Interviewer: The target is a bacterial M67 family metallopeptidase, possibly a single domain of it, with this sequence: MKVRISRGILEQIMSEAAADGNEVCGLLLGEGRRIRAIRPAANVAADPARHFELDPAVLIAAYRAARGGGARIIGHYHSHPGGVAVPSATDAACAMADGSLWLIVGGGAARLWVATGEDENARFVEALLDIL

The binder is a nanobody, which starts as: QVQLQESGGGLVQPGGSLRLSCAASGSISGILMMGWYRQAPGKQREQVATIFSDGDADYADSVKGRFTISRDNAKNTVYLQMNSLKPEDTAVYYCNALSLLPRFNRKESWGQGTQVTVSS

Computed backbone of the complex, before any changes:
Amino acid sequence: MKVRISRGILEQIMSEAAADGNEVCGLLLGEGRRIRAIRPAANVAADPARHFELDPAVLIAAYRAARGGGARIIGHYHSHPGGVAVPSATDAACAMADGSLWLIVGGGAARLWVATGEDENARFVEALLDIL
Amino acid sequence: QVQLQESGGGLVQPGGSLRLSCAASGSISGILMMGWYRQAPGKQREQVATIFSDGDADYADSVKGRFTISRDNAKNTVYLQMNSLKPEDTAVYYCNALSLLPRFNRKESWGQGTQVTVSS
């Protein structure tokens, strides 16, 4: 599976992650296999260096915009400061088998994962980023 | 998990009014929005009204000015006040909630539906 993303969007995500000792996070907006935009969100977790929770206000605004004809929420991105661009055990345990995109940044890399379900268990399958 | 229980449907004459209620229970602290959808026979389910956790509301164009969505936070209940009802409003009305779960997971919850019939 290949998912398209512009170099500018990817560079923005990487830059935000590199500049922050906490986990950064935000929304991926677009359709299907195309990330058209991002929406950065404040990390409102109690321990943001090790966990992330997206600011709900950003999520509400994105849903309102999508209902008005804007781009849909197709996934999220987050960073692993000091870690690797692979879903953690916590990510795997929490994932819903909904086909959403998980763009994870760590170790100077960005890797894209799809939360999919076979046999009623969610799992991650790596997707290829096709940089435009 | 969120459970939704609808009430208030029924038969009403054109021009009449009904108030639908939807009580939410379970893991309600993560709810981002609640609302009402409707489905008439042979048609796709369509959005009617949505109330967001910040208090703002959206309406379908066909119901603006006639329907009002509101929330009683103490009862975790959302209401749809439907005035000036028309035969075109006849449908099964479904309560819906969208919840934010850990690690950005999202889950929709649906009620079983309540019939609204507008007929002379």
């Amino acid at each position: 599976m290949k998912v398209r993303i512009s170099r500018g969007i990817l560079e923005q995500i990487m830059s935000e992650a590199a500049a922050d000792g906490n986990e950064v996070c935000g929304l991926l907006l677009g359709e299907g296999r195309r990330i058209r935009a991002i929406r950065p969100a404040a990390n409102v977790a109690a321990d943001p260096a090790r966990h992330f929770e997206l600011d709900p206000a950003v999520l509400i605004a994105a849903y309102r915009a999508a209902r008005g004809g804007g781009a849909r929420i197709i996934g999220h991105y987050h960073s692993h400061p000091g870690g690797v661009a692979v879903p953690s055990a916590t990510d795997a345990a929490c994932a819903m088998a909904d086909g959403s995109l998980w763009l994870i940044v760590g170790g100077g890399a960005a890797r894209l994962w799809v939360a999919t379900g076979e046999d009623e268990n969610a799992r991650f399958v790596e997707a290829l980023l096709d940089i435009l | 998990q969120v459970q939704l229980q609808e009430s208030g449907g029924g038969l009403v004459q054109p021009g009449g009014s009904l108030r639908l209620s939807c009580a939410a229970s379970g893991s309600i602290s993560g709810i981002l929005m609640m609302g009402w959808y409707r489905q008439a026979p042979g048609k796709q389910r369509e959005q009617v009204a949505t109330i967001f956790s910040d208090g703002d509301a959206d309406y379908a164009d066909s119901v603006k000015g006639r329907f009002t969505i509101s929330r009683d936070n103490a009862k975790n209940t959302v209401y749809l006040q439907m005035n000036s009802l028309k035969p075109e409003d006849t449908a099964v009305y479904y309560c819906n909630a969208l919840s934010l779960l850990p690690r950005f997971n999202r889950k929709e919850s649906w009620g079983q539906g309540t019939q609204v019939t507008v007929s002379s």

What site does it face?

Designer: One side is a target helix bearing Pro56, Leu59, Ile60, Tyr63, Arg64 and Arg67. Beside it is a largely nonpolar pocket around target Leu54, Ile73 and His76, bordered by Phe52, Glu53 and the stretch from Thr90 to Met96. The nanobody's CDR1 and CDR2 loops meet the helix, while CDR3 also reaches the pocket. Numbering is sequential along each chain and follows no antibody scheme. All complexes here are models, and all outcomes are computed from them rather than measured.

Interviewer: The starting design is our template until something outperforms it. The first candidate changes Phe104 to Gly and Asn105 to Tyr in CDR3. What happens?

Designer: Phe104 sits among target Leu27, Leu54, Leu59, Ile73, Gly75 and His76, while Asn105 hydrogen bonds to the target backbone at Cys94 and Met96. The pair is predicted to be harmful. No reliable pose emerges. Emptying the pocket is a plausible cause, but the substitutions are not separated.

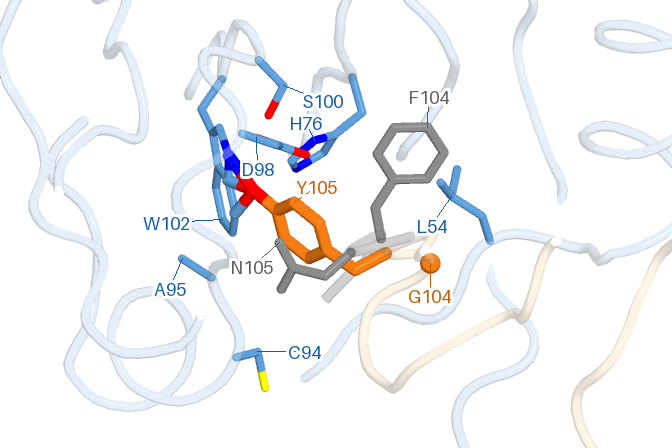
Phe104 to Gly and Asn105 to Tyr near target Leu54, His76 and Cys94, with old side chains gray, new ones orange and target residues blue. The close-ups each come from a single predicted structure, whose polar contacts are dashed; the text goes by what most predictions agree on, which may be fewer bonds.

Interviewer: What about Asp58 to Tyr in CDR2, with Leu98 to Phe in CDR3?

Designer: Asp58 only grazes target Arg64 and Arg67, and Leu98 rests against target Tyr63. Predicted affinity is lower. The binder's placement is uncertain, though removing a negative charge near those arginines could be costly.

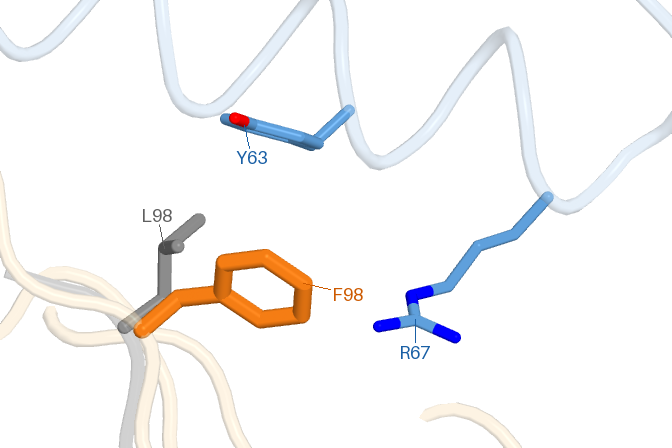
Leu98 to Phe beside target Tyr63 and Arg67.

Interviewer: And Leu98 to Phe alone, at that same contact with target Tyr63?

Designer: That is predicted to be tolerated, and the template stays. The ring still meets Tyr63, although some nearby contacts lapse, including binder Arg106's hydrogen bond to that tyrosine. This suggests the previous loss comes from Asp58 to Tyr, alone or in combination.

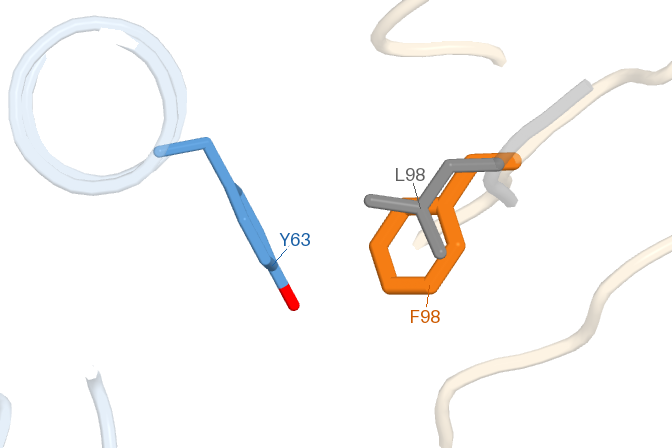
Leu98 to Phe beside target Tyr63.

Interviewer: How does Ser53 to Val in CDR2 fare with Arg103 to Leu in CDR3?

Designer: Ser53 hardly reaches target Ile60. Arg103 lies against target Phe52, Thr90 and Cys94, hydrogen bonds to His78 and forms a salt bridge with Asp91. The candidate is predicted to be damaging, and it has no dependable pose. Leucine cannot supply arginine's polar contacts, which may matter, but the valine could also contribute.

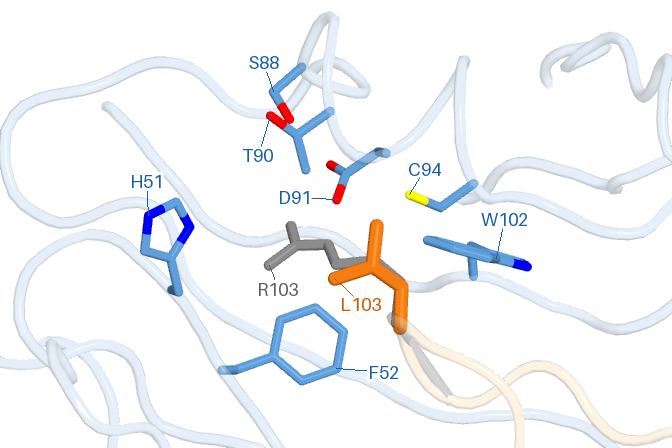
Arg103 to Leu among target Phe52, Thr90, Asp91 and Cys94.

Interviewer: Suppose the binder's pocket residue alone changes, Phe104 to Thr, giving up the ring that reaches target Leu27 and Ile73.

Designer: Predicted affinity is about the same, so the template keeps phenylalanine. Threonine touches target Phe52, Leu54 and His76 and hydrogen bonds to His76, while binder Arg103 loses its bond to target His78. The new polar contact may offset the smaller nonpolar surface.

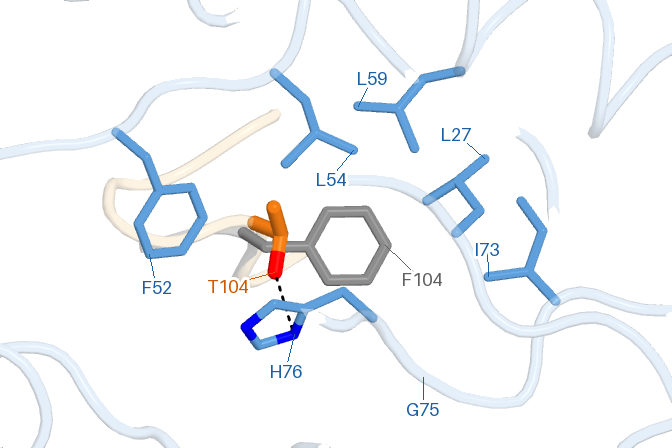
Phe104 to Thr among target Leu27, Phe52, Leu54, Ile73 and His76.

Interviewer: What of Leu32 to Met in CDR1 and Leu100 to Phe in CDR3?

Designer: Both leucines touch target Leu59, and Leu32 also meets Ile60. Together the substitutions are predicted to be harmless, but neither is kept. Met32 lies against target Pro56 and Ile60, and Phe100 against Leu59. One greasy contact apparently stands in for another along this helix.

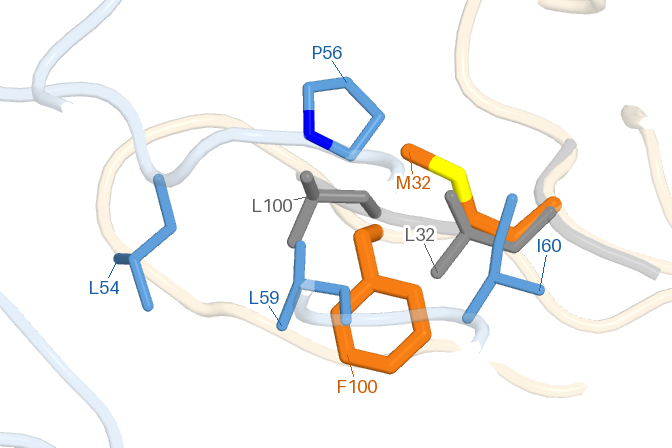
Leu32 to Met and Leu100 to Phe near target Pro56, Leu59 and Ile60.

Interviewer: What does Phe104 to Trp do in the binder?

Designer: The phenylalanine spans the target pocket from Leu59 to His76 without any hydrogen bond. Replacing it is predicted to be strongly advantageous, and this candidate becomes the template. Trp104 nestles against target Phe52, Leu54, Gly75, His76 and Ser100, and hydrogen bonds to His76. It probably succeeds by combining a broad ring surface, as phenylalanine has, with a polar contact like threonine's.

Its neighbours adjust too. Binder Arg103 gains hydrogen bonds with target Phe52 and Glu53 while losing the one to His78, and binder Leu100 shifts from target Leu59 to Pro56.

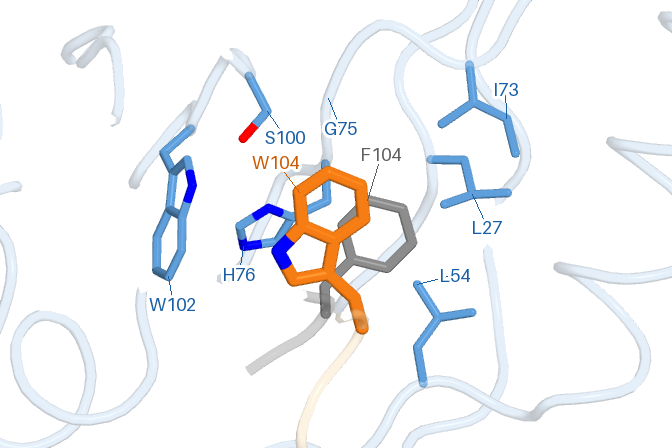
Phe104 to Trp among target Leu54, Gly75, His76 and Ser100.

Interviewer: On that template, what follows from changing the binder's own Phe52 to Tyr, in CDR2, along with Arg103 to Gly?

Designer: Binder Phe52 leans on target Ile60 and Arg64. Arg103 touches target Phe52 and Cys94, pairs with Asp91, and uses its backbone to bond with Glu53 and Leu54. Predicted affinity is lower. Tyr52 keeps the ring's contacts and adds a hydrogen bond to target Arg67, whereas Gly103 is left with only glancing contact. Glycine therefore seems the likelier cause.

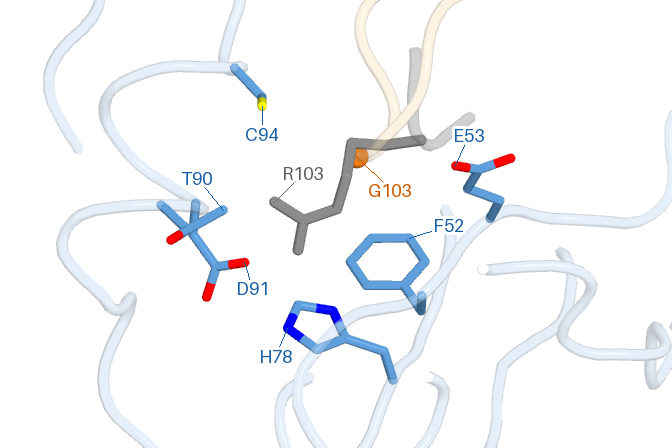
Arg103 to Gly near target Phe52, Glu53, Asp91 and Cys94.

Interviewer: And Pro102 to Lys with Trp104 to Arg, both in CDR3?

Designer: Pro102 just brushes target Glu53, while Trp104 fills the pocket. This is predicted to be severely damaging. There is no trustworthy pose to inspect, but burying a positive charge in a mostly nonpolar pocket is likely expensive. Losing proline may also loosen the loop.

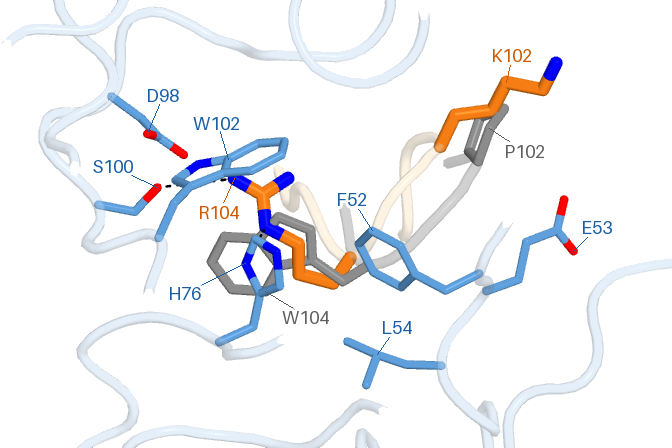
Pro102 to Lys and Trp104 to Arg near target Glu53, Leu54 and His76.

Interviewer: Take binder Arg103 to Ser by itself, replacing the side chain that reaches target Asp91 and Cys94.

Designer: It is predicted to be harmful. Serine keeps the backbone bonds to target Glu53 and Leu54 and still touches Phe52, but loses Asp91 and Cys94. Those backbone bonds seem insufficient on their own, even though Trp104 picks up target Leu27 and Ile73.

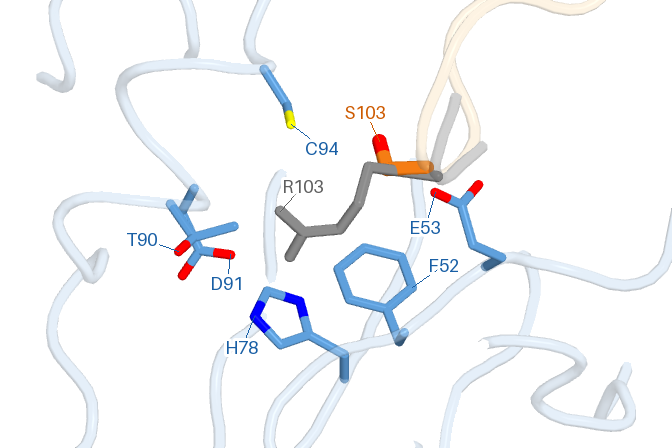
Arg103 to Ser near target Phe52, Glu53, Asp91 and Cys94.

Interviewer: How about Arg103 to Thr, which also removes the binder's charge opposite target Asp91?

Designer: That is predicted to be tolerated, though arginine stays in the template. Threonine retains the backbone bonds and touches both target Phe52 and Cys94. Elsewhere, binder Arg106 gains a salt bridge with target Asp98, and Trp104 reaches target Trp102. The Asp91 bridge thus looks replaceable, and threonine's methyl group may preserve a fit that serine cannot.

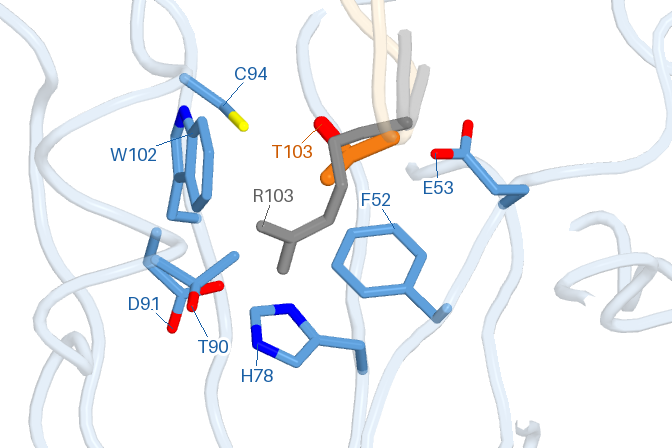
Arg103 to Thr near target Phe52, Asp91, Cys94 and Trp102.

Interviewer: And binder Arg103 to His, in that same spot against target Phe52 and Cys94?

Designer: Here predicted affinity is lower. Histidine touches both, along with target Thr90 and Asp91, and keeps the backbone bonds. Like threonine, it lacks the Asp91 salt bridge and comes with one between binder Arg106 and target Asp98. The contacts do not explain why the two differ.

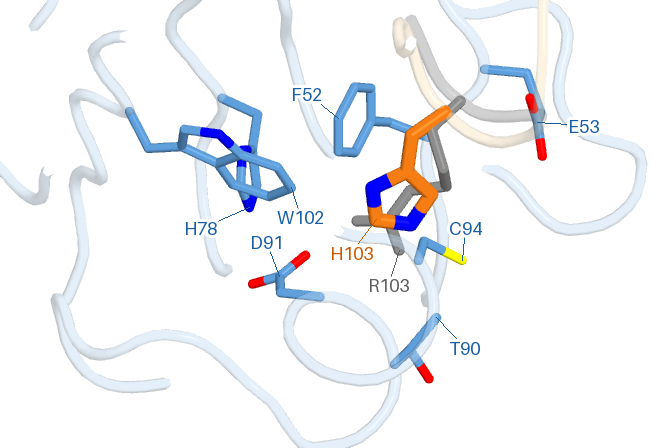
Arg103 to His near target Phe52, Thr90, Asp91 and Cys94.

Interviewer: What happens with binder Phe52 to Tyr alone, where the ring rests on target Ile60 and Arg64?

Designer: The substitution is predicted to be helpful, and it joins Trp104 in the template. Tyrosine touches the same residues, so the contacts offer no clear reason, although a hydroxyl may suit this arginine-rich edge. The result does point to glycine as the liability in the earlier pairing.

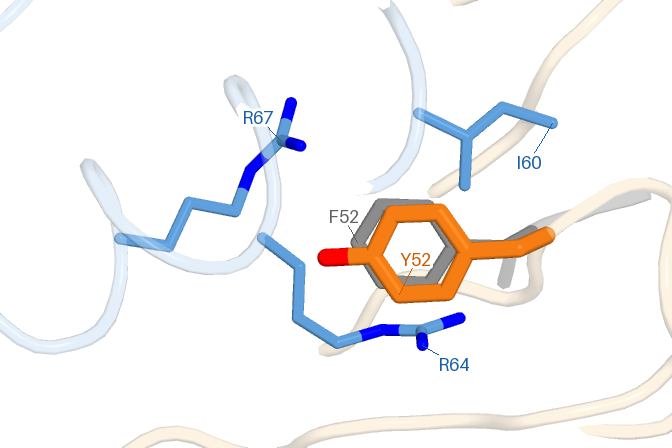
Binder Phe52 to Tyr beside target Ile60, Arg64 and Arg67.

Interviewer: With Tyr52 in place, how does the binder respond to Arg103 to Ser?

Designer: Arginine here has its previous contacts plus a hydrogen bond to the backbone of target Thr90. Serine is again predicted to be damaging. The bonds to target Glu53 and Leu54 survive, but the links to Thr90, Asp91 and Cys94 go, and binder Leu32 slips off target Ile60. Serine appears too small for this spot in either template.

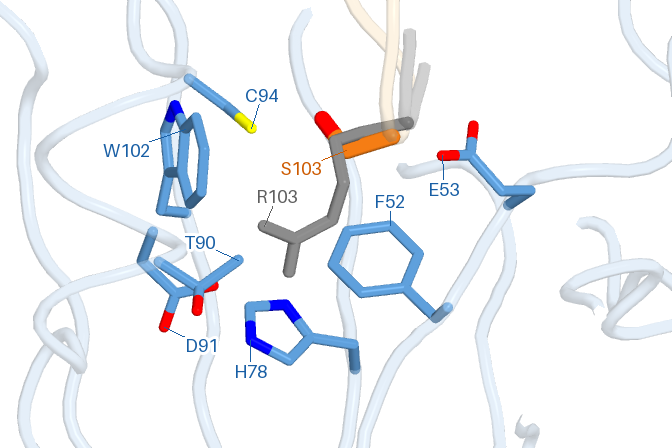
Arg103 to Ser near target Phe52, Thr90, Asp91 and Cys94.

Interviewer: What about Thr50 to Trp in CDR2?

Designer: Thr50 makes only faint contact with target Arg67. The substitution is predicted to be harmless, with no gain to carry forward. Tryptophan lies against Arg67, whose hydrogen bond passes from binder Tyr37 to binder Gln47, and binder Asp58 pairs with target Arg64. The added bulk seems to rearrange this edge without improving it.

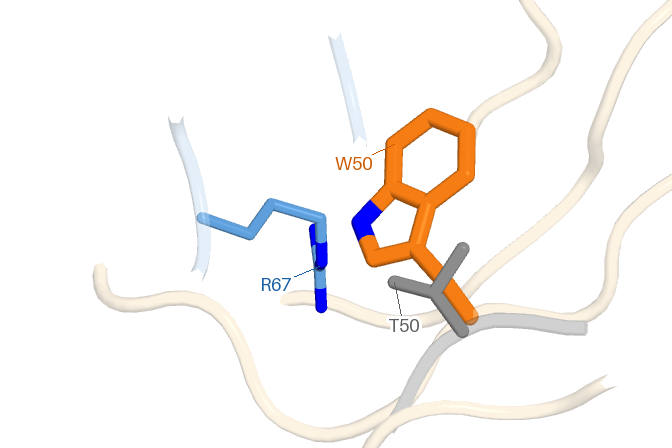
Thr50 to Trp beside target Arg67.

Interviewer: And binder Trp104 to Pro, replacing the ring that lines the pocket and bonds to target His76?

Designer: Predicted affinity is far lower. Proline touches target Phe52, His76 and Trp102, but gives up Leu54, Gly75, Ser100 and the hydrogen bond. Binder Arg103 also loses its backbone bond to target Leu54. Since threonine, also small, could stand in for phenylalanine, proline's constraint on the backbone probably adds to the cost of losing the ring.

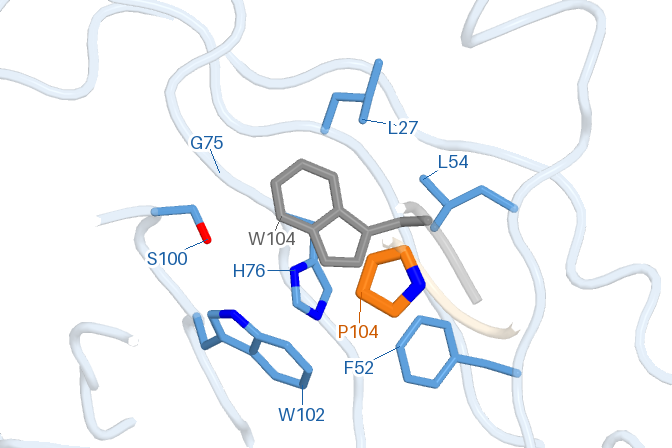
Trp104 to Pro among target Phe52, Leu54, His76 and Trp102.

Interviewer: How do Leu100 to Lys and Asn105 to Tyr fare together in CDR3?

Designer: Leu100 touches target Pro56, while Asn105 meets target Met96 and bonds to the backbone of Cys94. The pair is predicted to be advantageous, and both enter the template. Lys100 runs along target Pro56 and Leu59 and forms a salt bridge with Glu53. Tyr105 covers target Ala95 and Met96 and bonds to the Met96 backbone. Binder Asp58 also pairs with target Arg64, and Trp104 reaches target Ile73.

Lysine plausibly supplies both a nonpolar stalk and a complementary charge, but neither substitution can take sole credit. Tyr105 also appears in the first candidate, so a poor pairing need not rule out each member.

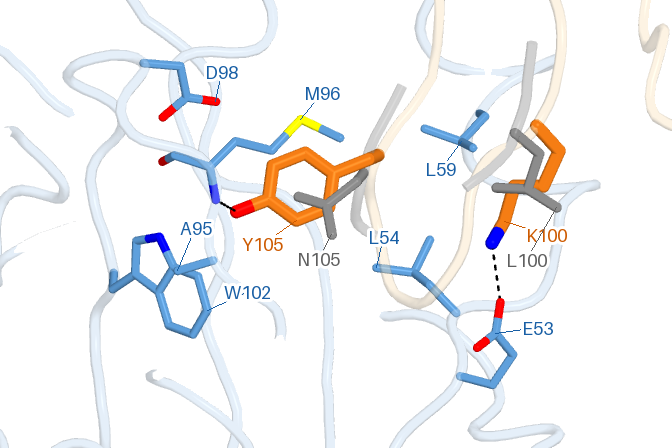
Leu100 to Lys and Asn105 to Tyr near target Glu53, Leu59, Ala95 and Met96.

Interviewer: Which design is best overall?

Designer: The one carrying Phe52 to Tyr, Leu100 to Lys, Phe104 to Trp and Asn105 to Tyr. Its predicted affinity is far higher than the starting nanobody's, and its interface is modelled with confidence. Its sequence is: QVQLQESGGGLVQPGGSLRLSCAASGSISGILMMGWYRQAPGKQREQVATIYSDGDADYADSVKGRFTISRDNAKNTVYLQMNSLKPEDTAVYYCNALSKLPRWYRKESWGQGTQVTVSS

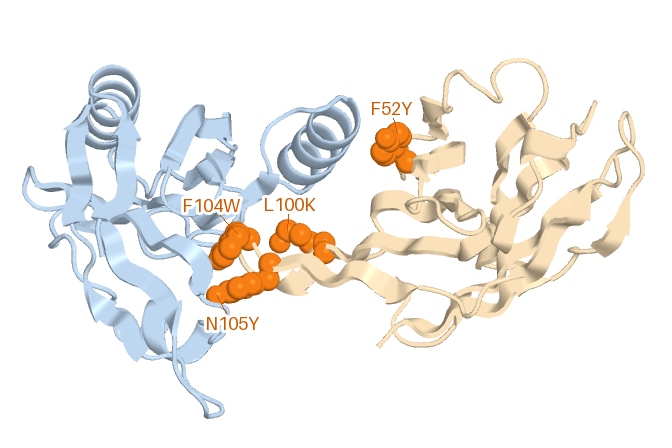
The whole final complex, with the target pale blue, the binder pale orange and side chains that differ from the start as orange spheres.

Interviewer: So what does this target want from a binder?

Designer: Above all, the predictions favor tryptophan at binder position 104, filling the pocket and hydrogen bonding to target His76. At 103 they favor arginine, or about equally threonine, with the side chain against target Phe52 and Cys94 and the backbone bonded to Glu53 and Leu54. Binder Lys100 and Tyr105 are favored as a pair, facing target Glu53 and Met96 respectively.

Along the helix, the favored design sets nonpolar residues at binder positions 32, 33 and 98 against target Leu59, Ile60 and Tyr63. Binder Tyr37, Tyr52, Asp56 and Asp58 offer hydroxyls and negative charges to target Arg64 and Arg67. Extra bulk at binder 50 or 98 brings no predicted gain.

The predictions disfavor proline at binder 104 and serine or histidine at 103. They also caution against glycine or arginine at 104, glycine or leucine at 103 and tyrosine at 58, although each of those appears only alongside another substitution.